Student: The target is ribosome maturation factor RimP from Flavobacteriales.

Target sequence: MKEKVEKLLTEAIAENPALFLVDWSIDAQNQIQVLVDGDEGLPMEEVVRISRHIEHNLDREAEDFALMVSSPGVDYPLQSERQFKKNIGRLLKVKTESQGEIKARLEEVNEEGITLTWKQREKKPVGKGKHTVEKVEKIPFGDIKKAVVQIEI

Starting binder sequence: QFELGFAVTYPGEILYVFPELSERRRDAARDPTVEAPLAAPERLTARLRADGSVDGTVTDADGRELPAEVEIIARTARRR

A model of the two together, with the target as the first chain:
């Protein structure tokens, strides 16, 4: 079943270049979980199309299964460059190897890594009081242990 | 054979809700706003946009918006 599901997923996702597979799994009870996303999100019609392609090309009388198709939840760690790019402008919590944990806005993504920004109150170098300073940090992908989108209200 | 529903993600948990969504309602060219209970007293209000995306909010008993995101999900269960 695993190889046939892989083939069906490859076929279904290839029909729309804006989509990409995030992850999938099958367990010993044939519970199939599929996480798909898109550069502009995952529309309902695409969820239906992918689900139907898999469902209609497997034989439940031969092997029973459960199927779940969705985009990843907000708590799912960002891993690929496409996932980061989709989330430019979002607030992230990023655990790094070198600098610990940073909570910041994702400003830029390229093949080398990400650019994070946040604001911080600091003492003025001259005079009394504090002022707001924008902090910028460039983090290579290799330094990222985990990155998760943070929901804002 | 499959159910259409929503995956509702809060910080630290995910809830799934499968209201009576049908492909017929999706195809009806109308404004399909869906309301559904979640974990009492919380409620989901979801609007299916014409481009197929969802705009969803979750509210508490007082109507106050909670920090949640809503995604579309399809599910089928094992028969045996």

Tutor: All structures and binding effects here are computed predictions, not experimental measurements.

Student: How does the binder fare with E23D/A74L?

Tutor: Binder Glu23 rests against target Val48 and forms a salt bridge with Arg52, while binder Ala74 shares a backbone hydrogen bond with target Val69. The pair is predicted to be harmful, so the starting design remains the incumbent, the best so far. No reliable binding arrangement emerges. Aspartate may fall short of Arg52, or leucine may crowd the paired strands.

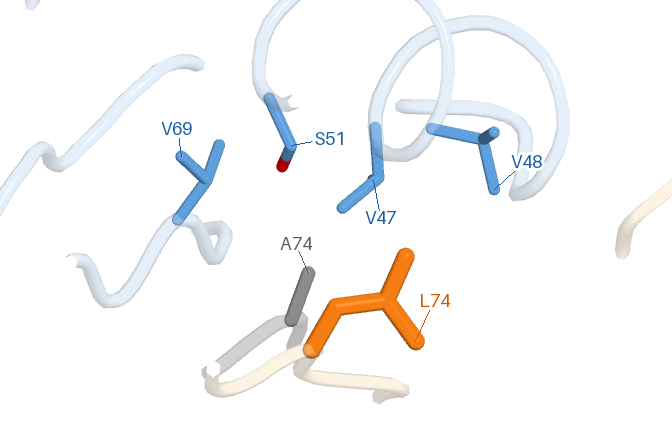
A74L near target Val47, Val48, Ser51 and Val69, with the old side chain gray, the new one orange and target residues blue. Only one of the repeated predictions is pictured each time, with dashes for its possible hydrogen bonds; the text counts only contacts that most of the models share.

Student: What about R26L/I72F?

Tutor: Arg26, on the binder's helix, touches target Met44; Ile72, on its pairing strand, touches target Met44 and Val47. This mutant is predicted to be very helpful and becomes the incumbent. Both replacements keep those partners and binder Val54 also reaches Met44, though binder Arg80 loses its salt bridge to target Glu61. A more hydrophobic enclosure probably suits the methionine, but neither substitution can take sole credit.

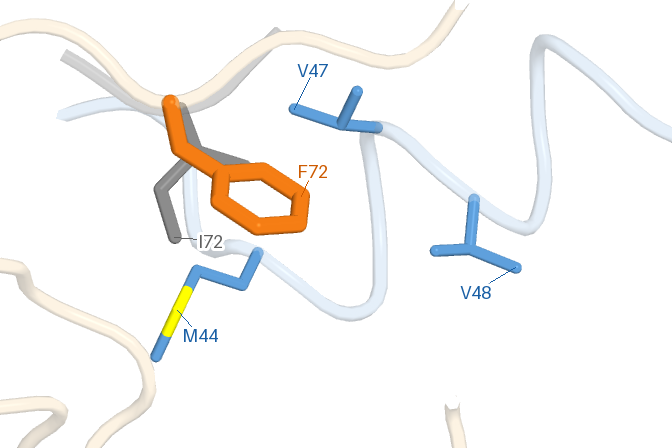
I72F beside target Met44, Val47 and Val48.

Student: And D51L/R75M?

Tutor: Binder Asp51, in a loop, grazes target Pro43, and Arg75 on the pairing strand lies against target Met68. Replacing them is predicted to be very harmful, and the incumbent stays. The binder cannot be placed with confidence. Perhaps exchanging two charges for greasy groups unsettles the loop or strand.

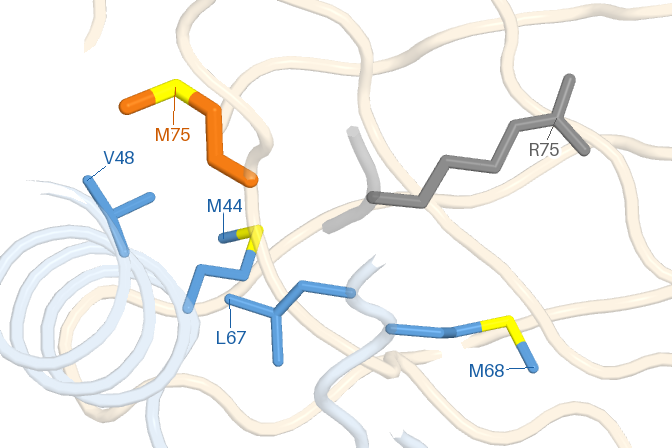
R75M overlaid on the incumbent's pose, near target Leu67 and Met68.

Student: What does R49H/A68R/R75M do?

Tutor: Besides the Arg75 contact with target Met68, binder Arg49 and Ala68 lightly brush target Met44 and Ile151, respectively. This set is also predicted to be very harmful and is dropped. The binder sits differently: its His49 and Arg68 lack steady partners, and its Met75 moves to target Met44 and Val47, with backbone bonds to Ser70 and Ser71. The recurring R75M is a suspect, though it has not been isolated.

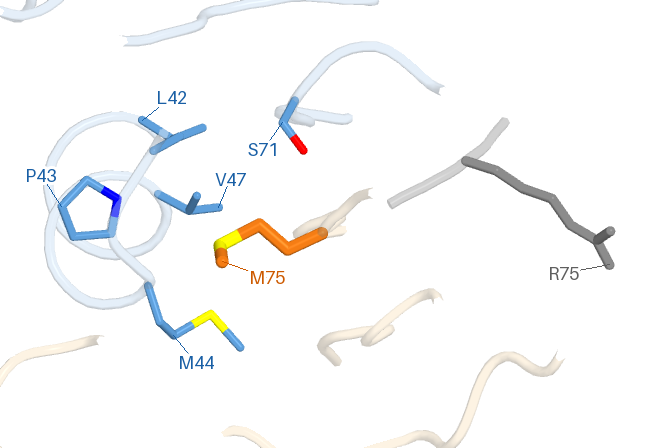
R75M with the earlier binder overlaid on the mutant's pose, near target Met44, Val47 and Ser71.

Student: How about E23D/R75I/T76Y?

Tutor: Binder Glu23 pairs with target Arg52, and binder Arg75 touches target Met68. Binder Thr76 hydrogen-bonds to target Glu55 and Arg60 and pairs backbones with Leu67. The combination is predicted to be strongly harmful and is set aside. It yields no dependable complex. Tyrosine may be too bulky for threonine's polar niche, although the other substitutions could contribute.

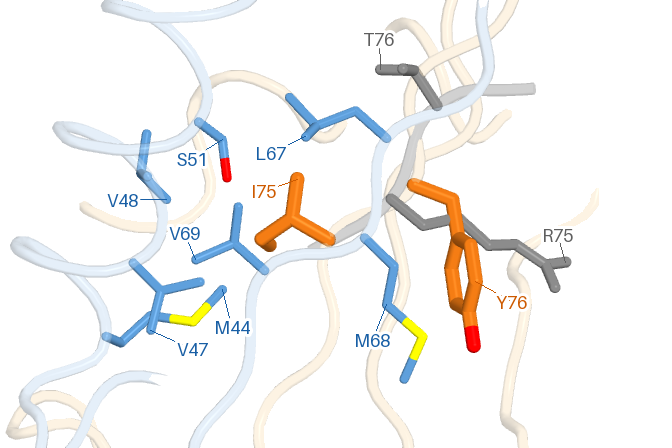
R75I/T76Y near target Ser51, Leu67, Met68 and Val69.

Student: What happens with E69Q/F72P?

Tutor: Binder Glu69 touches target Val74 and Ile151 and forms a salt bridge with Arg90; binder Phe72 covers target Met44 and Val47. The change is predicted to be harmful, so both stay. Gln69 retains only Val74, while Pro72 keeps both partners. The lost charge pair may matter, and proline generally fits poorly in strands.

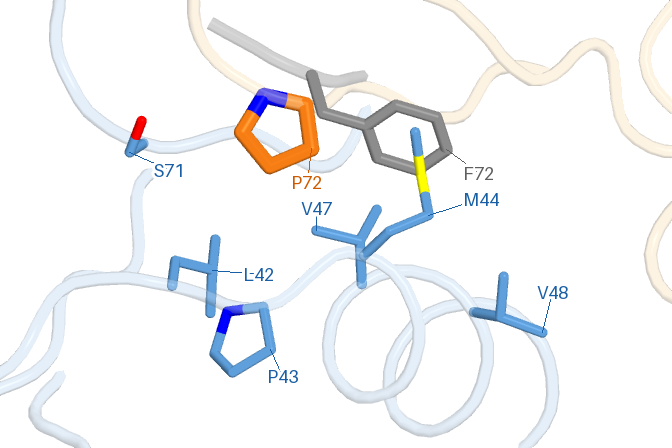
F72P among target Pro43, Met44, Val47 and Ser71.

Student: And F2M/G52A?

Tutor: Binder Phe2 lies along Ser51, Arg52 and Glu55 of the target helix, and binder Gly52 bonds backbone to backbone with target Met44. Predicted to be very harmful, this mutant is discarded. Met2 touches target Val48 and Ser51. Ala52 loses the backbone bond, and binder Leu48 and Val54 also leave Met44, suggesting that the added methyl disturbs a close fit.

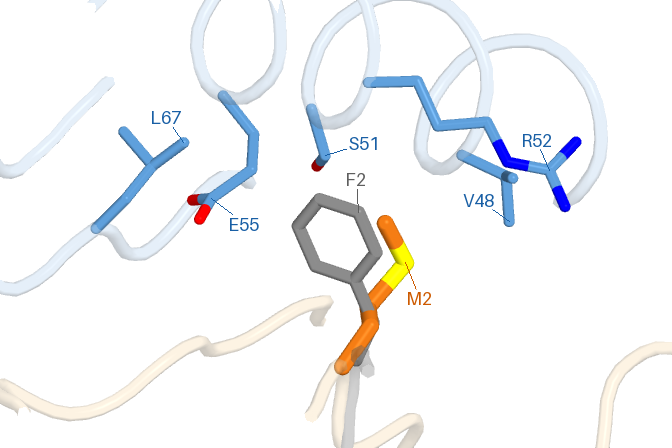
F2M beside target Val48, Ser51, Arg52 and Glu55.

Student: What does E23I do alone?

Tutor: Glu23 links the binder's helix to target Arg52 through a salt bridge. Isoleucine is predicted to be harmful, so glutamate remains. Ile23 touches target Val48 instead, and binder Val54 loses target Met44. Nonpolar contact apparently cannot replace the charge pair here.

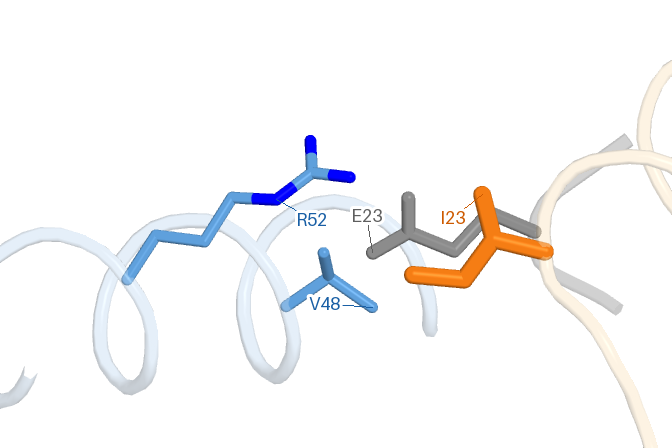
E23I near target Val48 and Arg52.

Student: How does E71Q/I73V compare?

Tutor: On the pairing strand, binder Glu71 hydrogen-bonds to target Ser71, and binder Ile73 rests on target Met68 and Ser70. The pair is predicted to be helpful and is carried forward. Val73 keeps the same partners, while Gln71 adds bonds to the backbones of target Ser71 and Pro72. An amide can donate hydrogen bonds that a carboxylate cannot, which may contribute. Binder Leu4 also gains target Met44 and Val48.

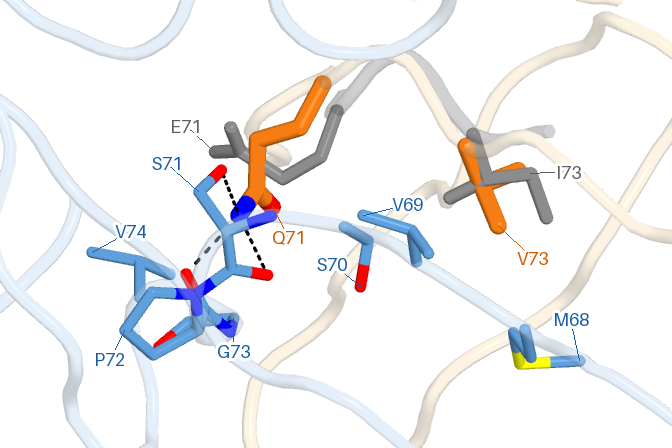
E71Q/I73V along target Met68, Ser70, Ser71 and Pro72.

Student: What about A68I/F72Y?

Tutor: Binder Ala68 only skims target Ile151, whereas binder Phe72 sits against target Met44 and Val47. These substitutions are predicted to be very harmful and are not kept. Ile68 finds no steady partner, Tyr72 shifts to target Pro43 and Met44, and binder Gly52 loses its backbone bond. The hydroxyl may be hard to accommodate in this nonpolar spot.

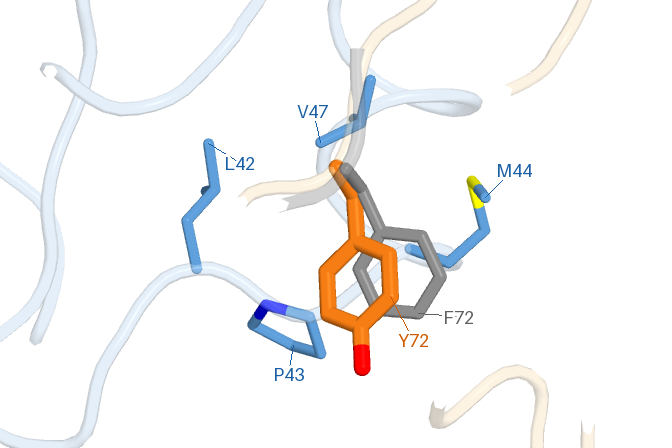
F72Y beside target Leu42, Pro43, Met44 and Val47.

Student: And F72Y/A77I?

Tutor: Phe72 has the same starting contacts, and Ala77 in the binder's tail bonds through its backbone to target Arg60. Again the result is predicted to be very harmful, leaving the incumbent in place. No trustworthy placement emerges. Suspicion of tyrosine grows, although both mutants containing it carry another substitution.

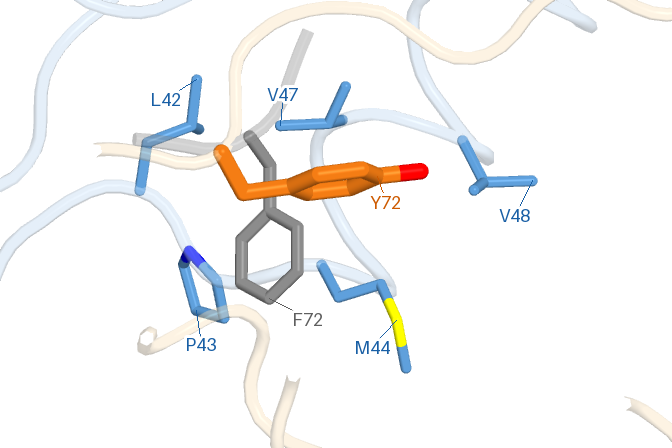
F72Y overlaid on the incumbent's pose, near target Pro43, Met44 and Val47.

Student: What comes of F2L/Y10R/S53T?

Tutor: Binder Phe2 now touches target Val48, while binder strand residues Tyr10 and Ser53 have no steady partners. This trio is predicted to be helpful and joins the incumbent. Thr53 meets target Gly41 and Pro43, whereas Leu2 and Arg10 make only glancing contacts. Binder Leu48 regains target Met44, and binder Thr76 its bond to target Glu55. Threonine's extra methyl may improve the fit, but its share is uncertain.

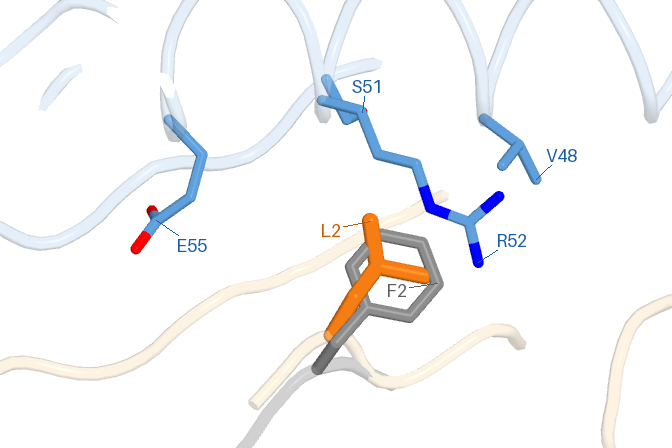
F2L near target Val48, Ser51, Arg52 and Glu55.

Student: How about L26D/F72I?

Tutor: Binder Leu26 and Phe72 both touch target Met44. The exchange is predicted to be harmless but brings no gain, so the incumbent stands. Asp26 has no steady contact, Ile72 touches target Met44 and Val47, and binder Arg25 reaches target Glu45. Leucine and phenylalanine thus seem dispensable; their earlier benefit may partly reflect removing Arg26.

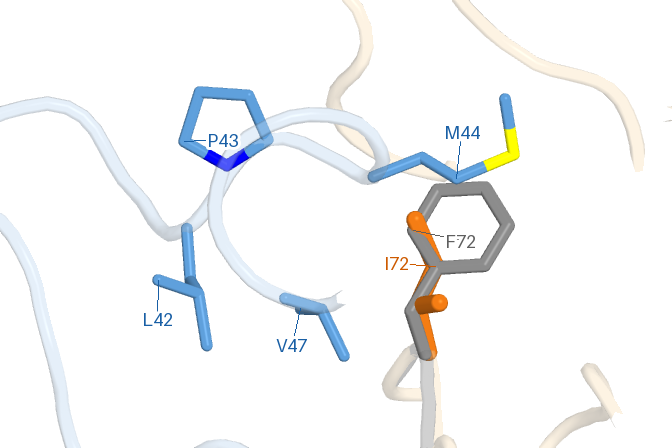
F72I beside target Leu42, Pro43, Met44 and Val47.

Student: What does G5V/Q71E/V73I do?

Tutor: Binder Gly5, in the first strand, has no steady target contact. Binder Gln71 now skims target Ser71 through Val74, and binder Val73 touches target Met68 and Ser70. The mutant is predicted to be very harmful and is rejected. It has no convincing bound arrangement. Since earlier designs dock with Glu71 and Ile73, Val5 may be disturbing the binder's own fold.

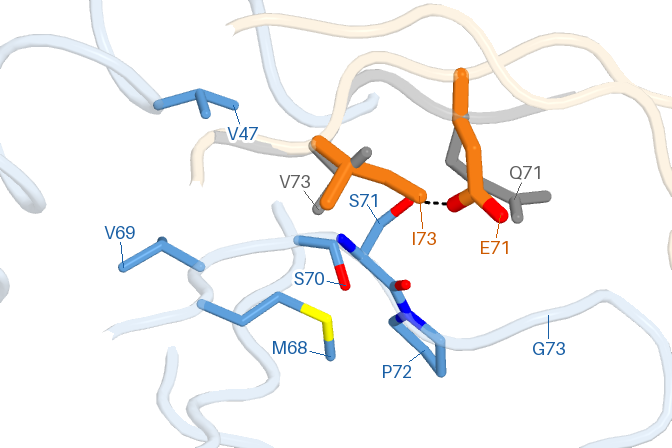
Q71E/V73I along target Met68, Ser70, Ser71 and Pro72.

Student: And L48I/R75W?

Tutor: Binder Leu48 contacts target Met44, and binder Arg75 contacts target Met68. This pair is predicted to be harmless, about level with the incumbent, which stays. Trp75 spreads across target Ala66, Leu67 and Met68, but Ile48 hardly reaches Met44 and binder Thr76 loses its bond to target Glu55. Gains and losses may cancel, and arginine does not appear essential at 75.

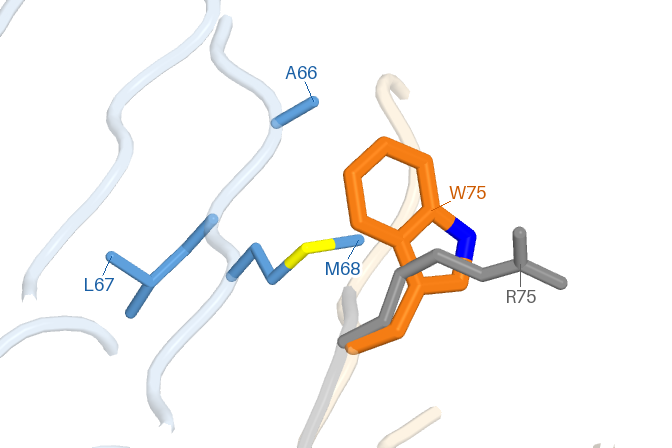
R75W beside target Ala66, Leu67 and Met68.

Student: What about D27R?

Tutor: Asp27, on the binder's helix, has no steady target partner. Arginine there is predicted to be helpful and is retained. It forms a salt bridge with target Glu45, while binder Glu23 gains contact with target Met44. Offering a positive charge to a nearby acid is the likely reason.

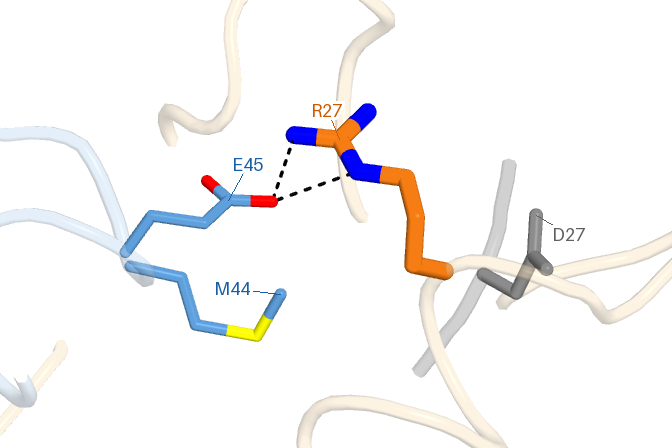
D27R near target Met44 and Glu45.

Student: How does L26V/G52M/R78Y fare?

Tutor: Binder Leu26 touches target Met44, and binder Gly52 bonds to its backbone. Binder Arg78 bonds to target Gln29's backbone and lies over Asp64, Phe65 and Ala66. The set is predicted to be harmful and is left behind. Those contacts survive, and Tyr78 even adds target Gln31. The cost may lie elsewhere, as binder Leu48 leaves Met44 and binder Thr76 loses its bond to target Glu55.

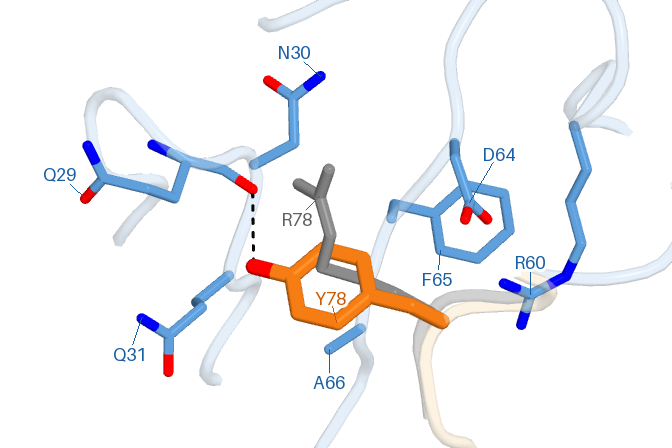
R78Y among target Gln29, Gln31, Asp64, Phe65 and Ala66.

Student: And Y16M?

Tutor: Tyr16, on the binder's second strand, leans on target Met68. Methionine is predicted to be harmless, with no advantage, so tyrosine stays. Met16 keeps that contact, suggesting it needs neither a ring nor a hydroxyl.

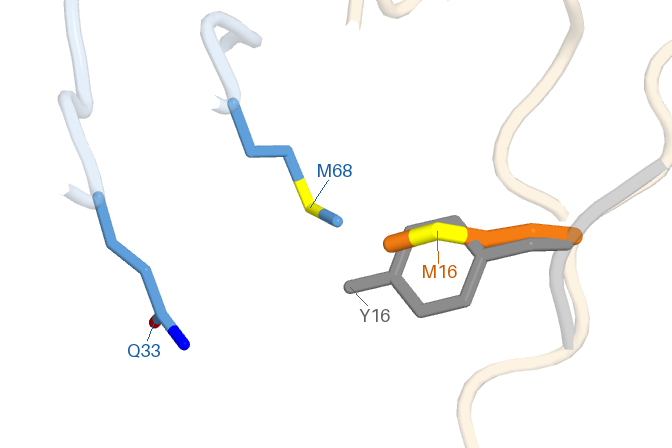
Y16M near target Gln33 and Met68.

Student: What happens with R27Y/P67G/Q71N?

Tutor: Binder Arg27 pairs with target Glu45, binder loop residue Pro67 touches target Ile151 and Ile153, and binder Gln71 bonds to target Pro72's backbone. Together the substitutions are predicted to be harmful and are not adopted. Tyr27 touches target Met44 and Glu45 without a salt bridge, Gly67 scarcely reaches the isoleucines, and Asn71 bonds to target Ser71 instead. Any of these could be responsible.

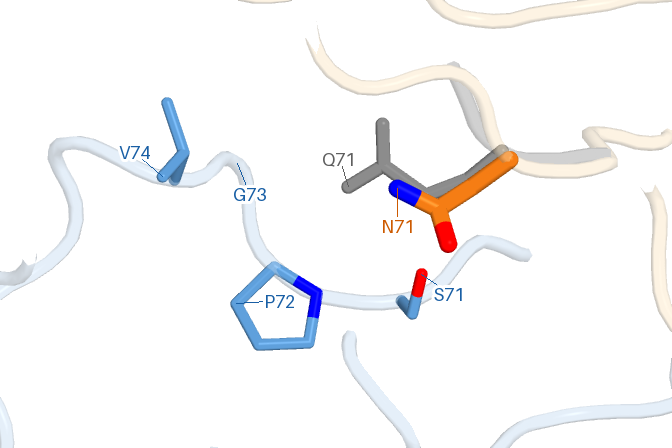
Q71N beside target Ser71, Pro72, Gly73 and Val74.

Student: Which design comes out best overall?

Tutor: The incumbent carrying F2L/Y10R/R26L/D27R/S53T/E71Q/I72F/I73V. It is predicted to be far better than the start, with a confidently modelled interface.

Final binder sequence: QLELGFAVTRPGEILYVFPELSERRLRAARDPTVEAPLAAPERLTARLRADGTVDGTVTDADGRELPAEVQFVARTARRR

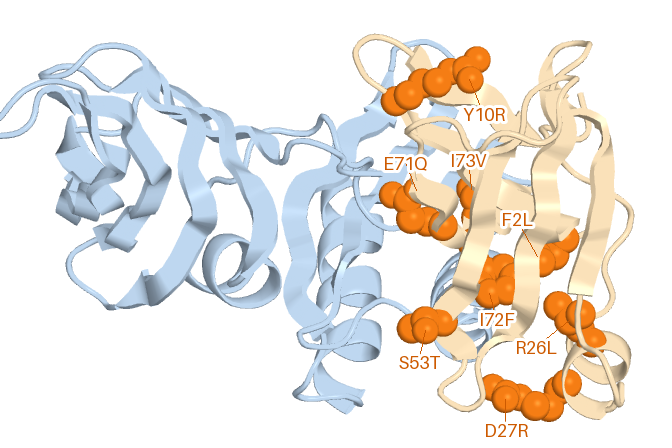
The whole final complex, with the target pale blue, the binder pale orange and side chains that differ from the start as orange spheres.

Student: What does this target want from a binder?

Tutor: The predictions favor a strand that pairs backbones with target Val69 and Leu67 through binder Ala74 and Thr76, followed by a tail bonding to target Arg60 and Asp64. They also favor nonpolar surroundings for target Met44, supplied by binder Leu4, Leu26, Leu48 and Phe72, with Gly52 making a backbone bond and Thr53 beside it.

Around that core, they favor matched charges: binder Glu23, Arg27 and Glu69 facing target Arg52, Glu45 and Arg90, respectively. Binder Gln71 with Val73 is preferred along the strand. There is latitude for methionine at binder position 16, Trp75 with Ile48, and Asp26 with Ile72.

The clearest thing to avoid is trading the binder's Glu23 salt bridge for nonpolar contact. With less certainty, because the substitutions come in groups, the predictions also disfavor tyrosine or proline at binder position 72, methionine at 75, bulky residues at 74 and 76, and replacing Gly5 or Gly52.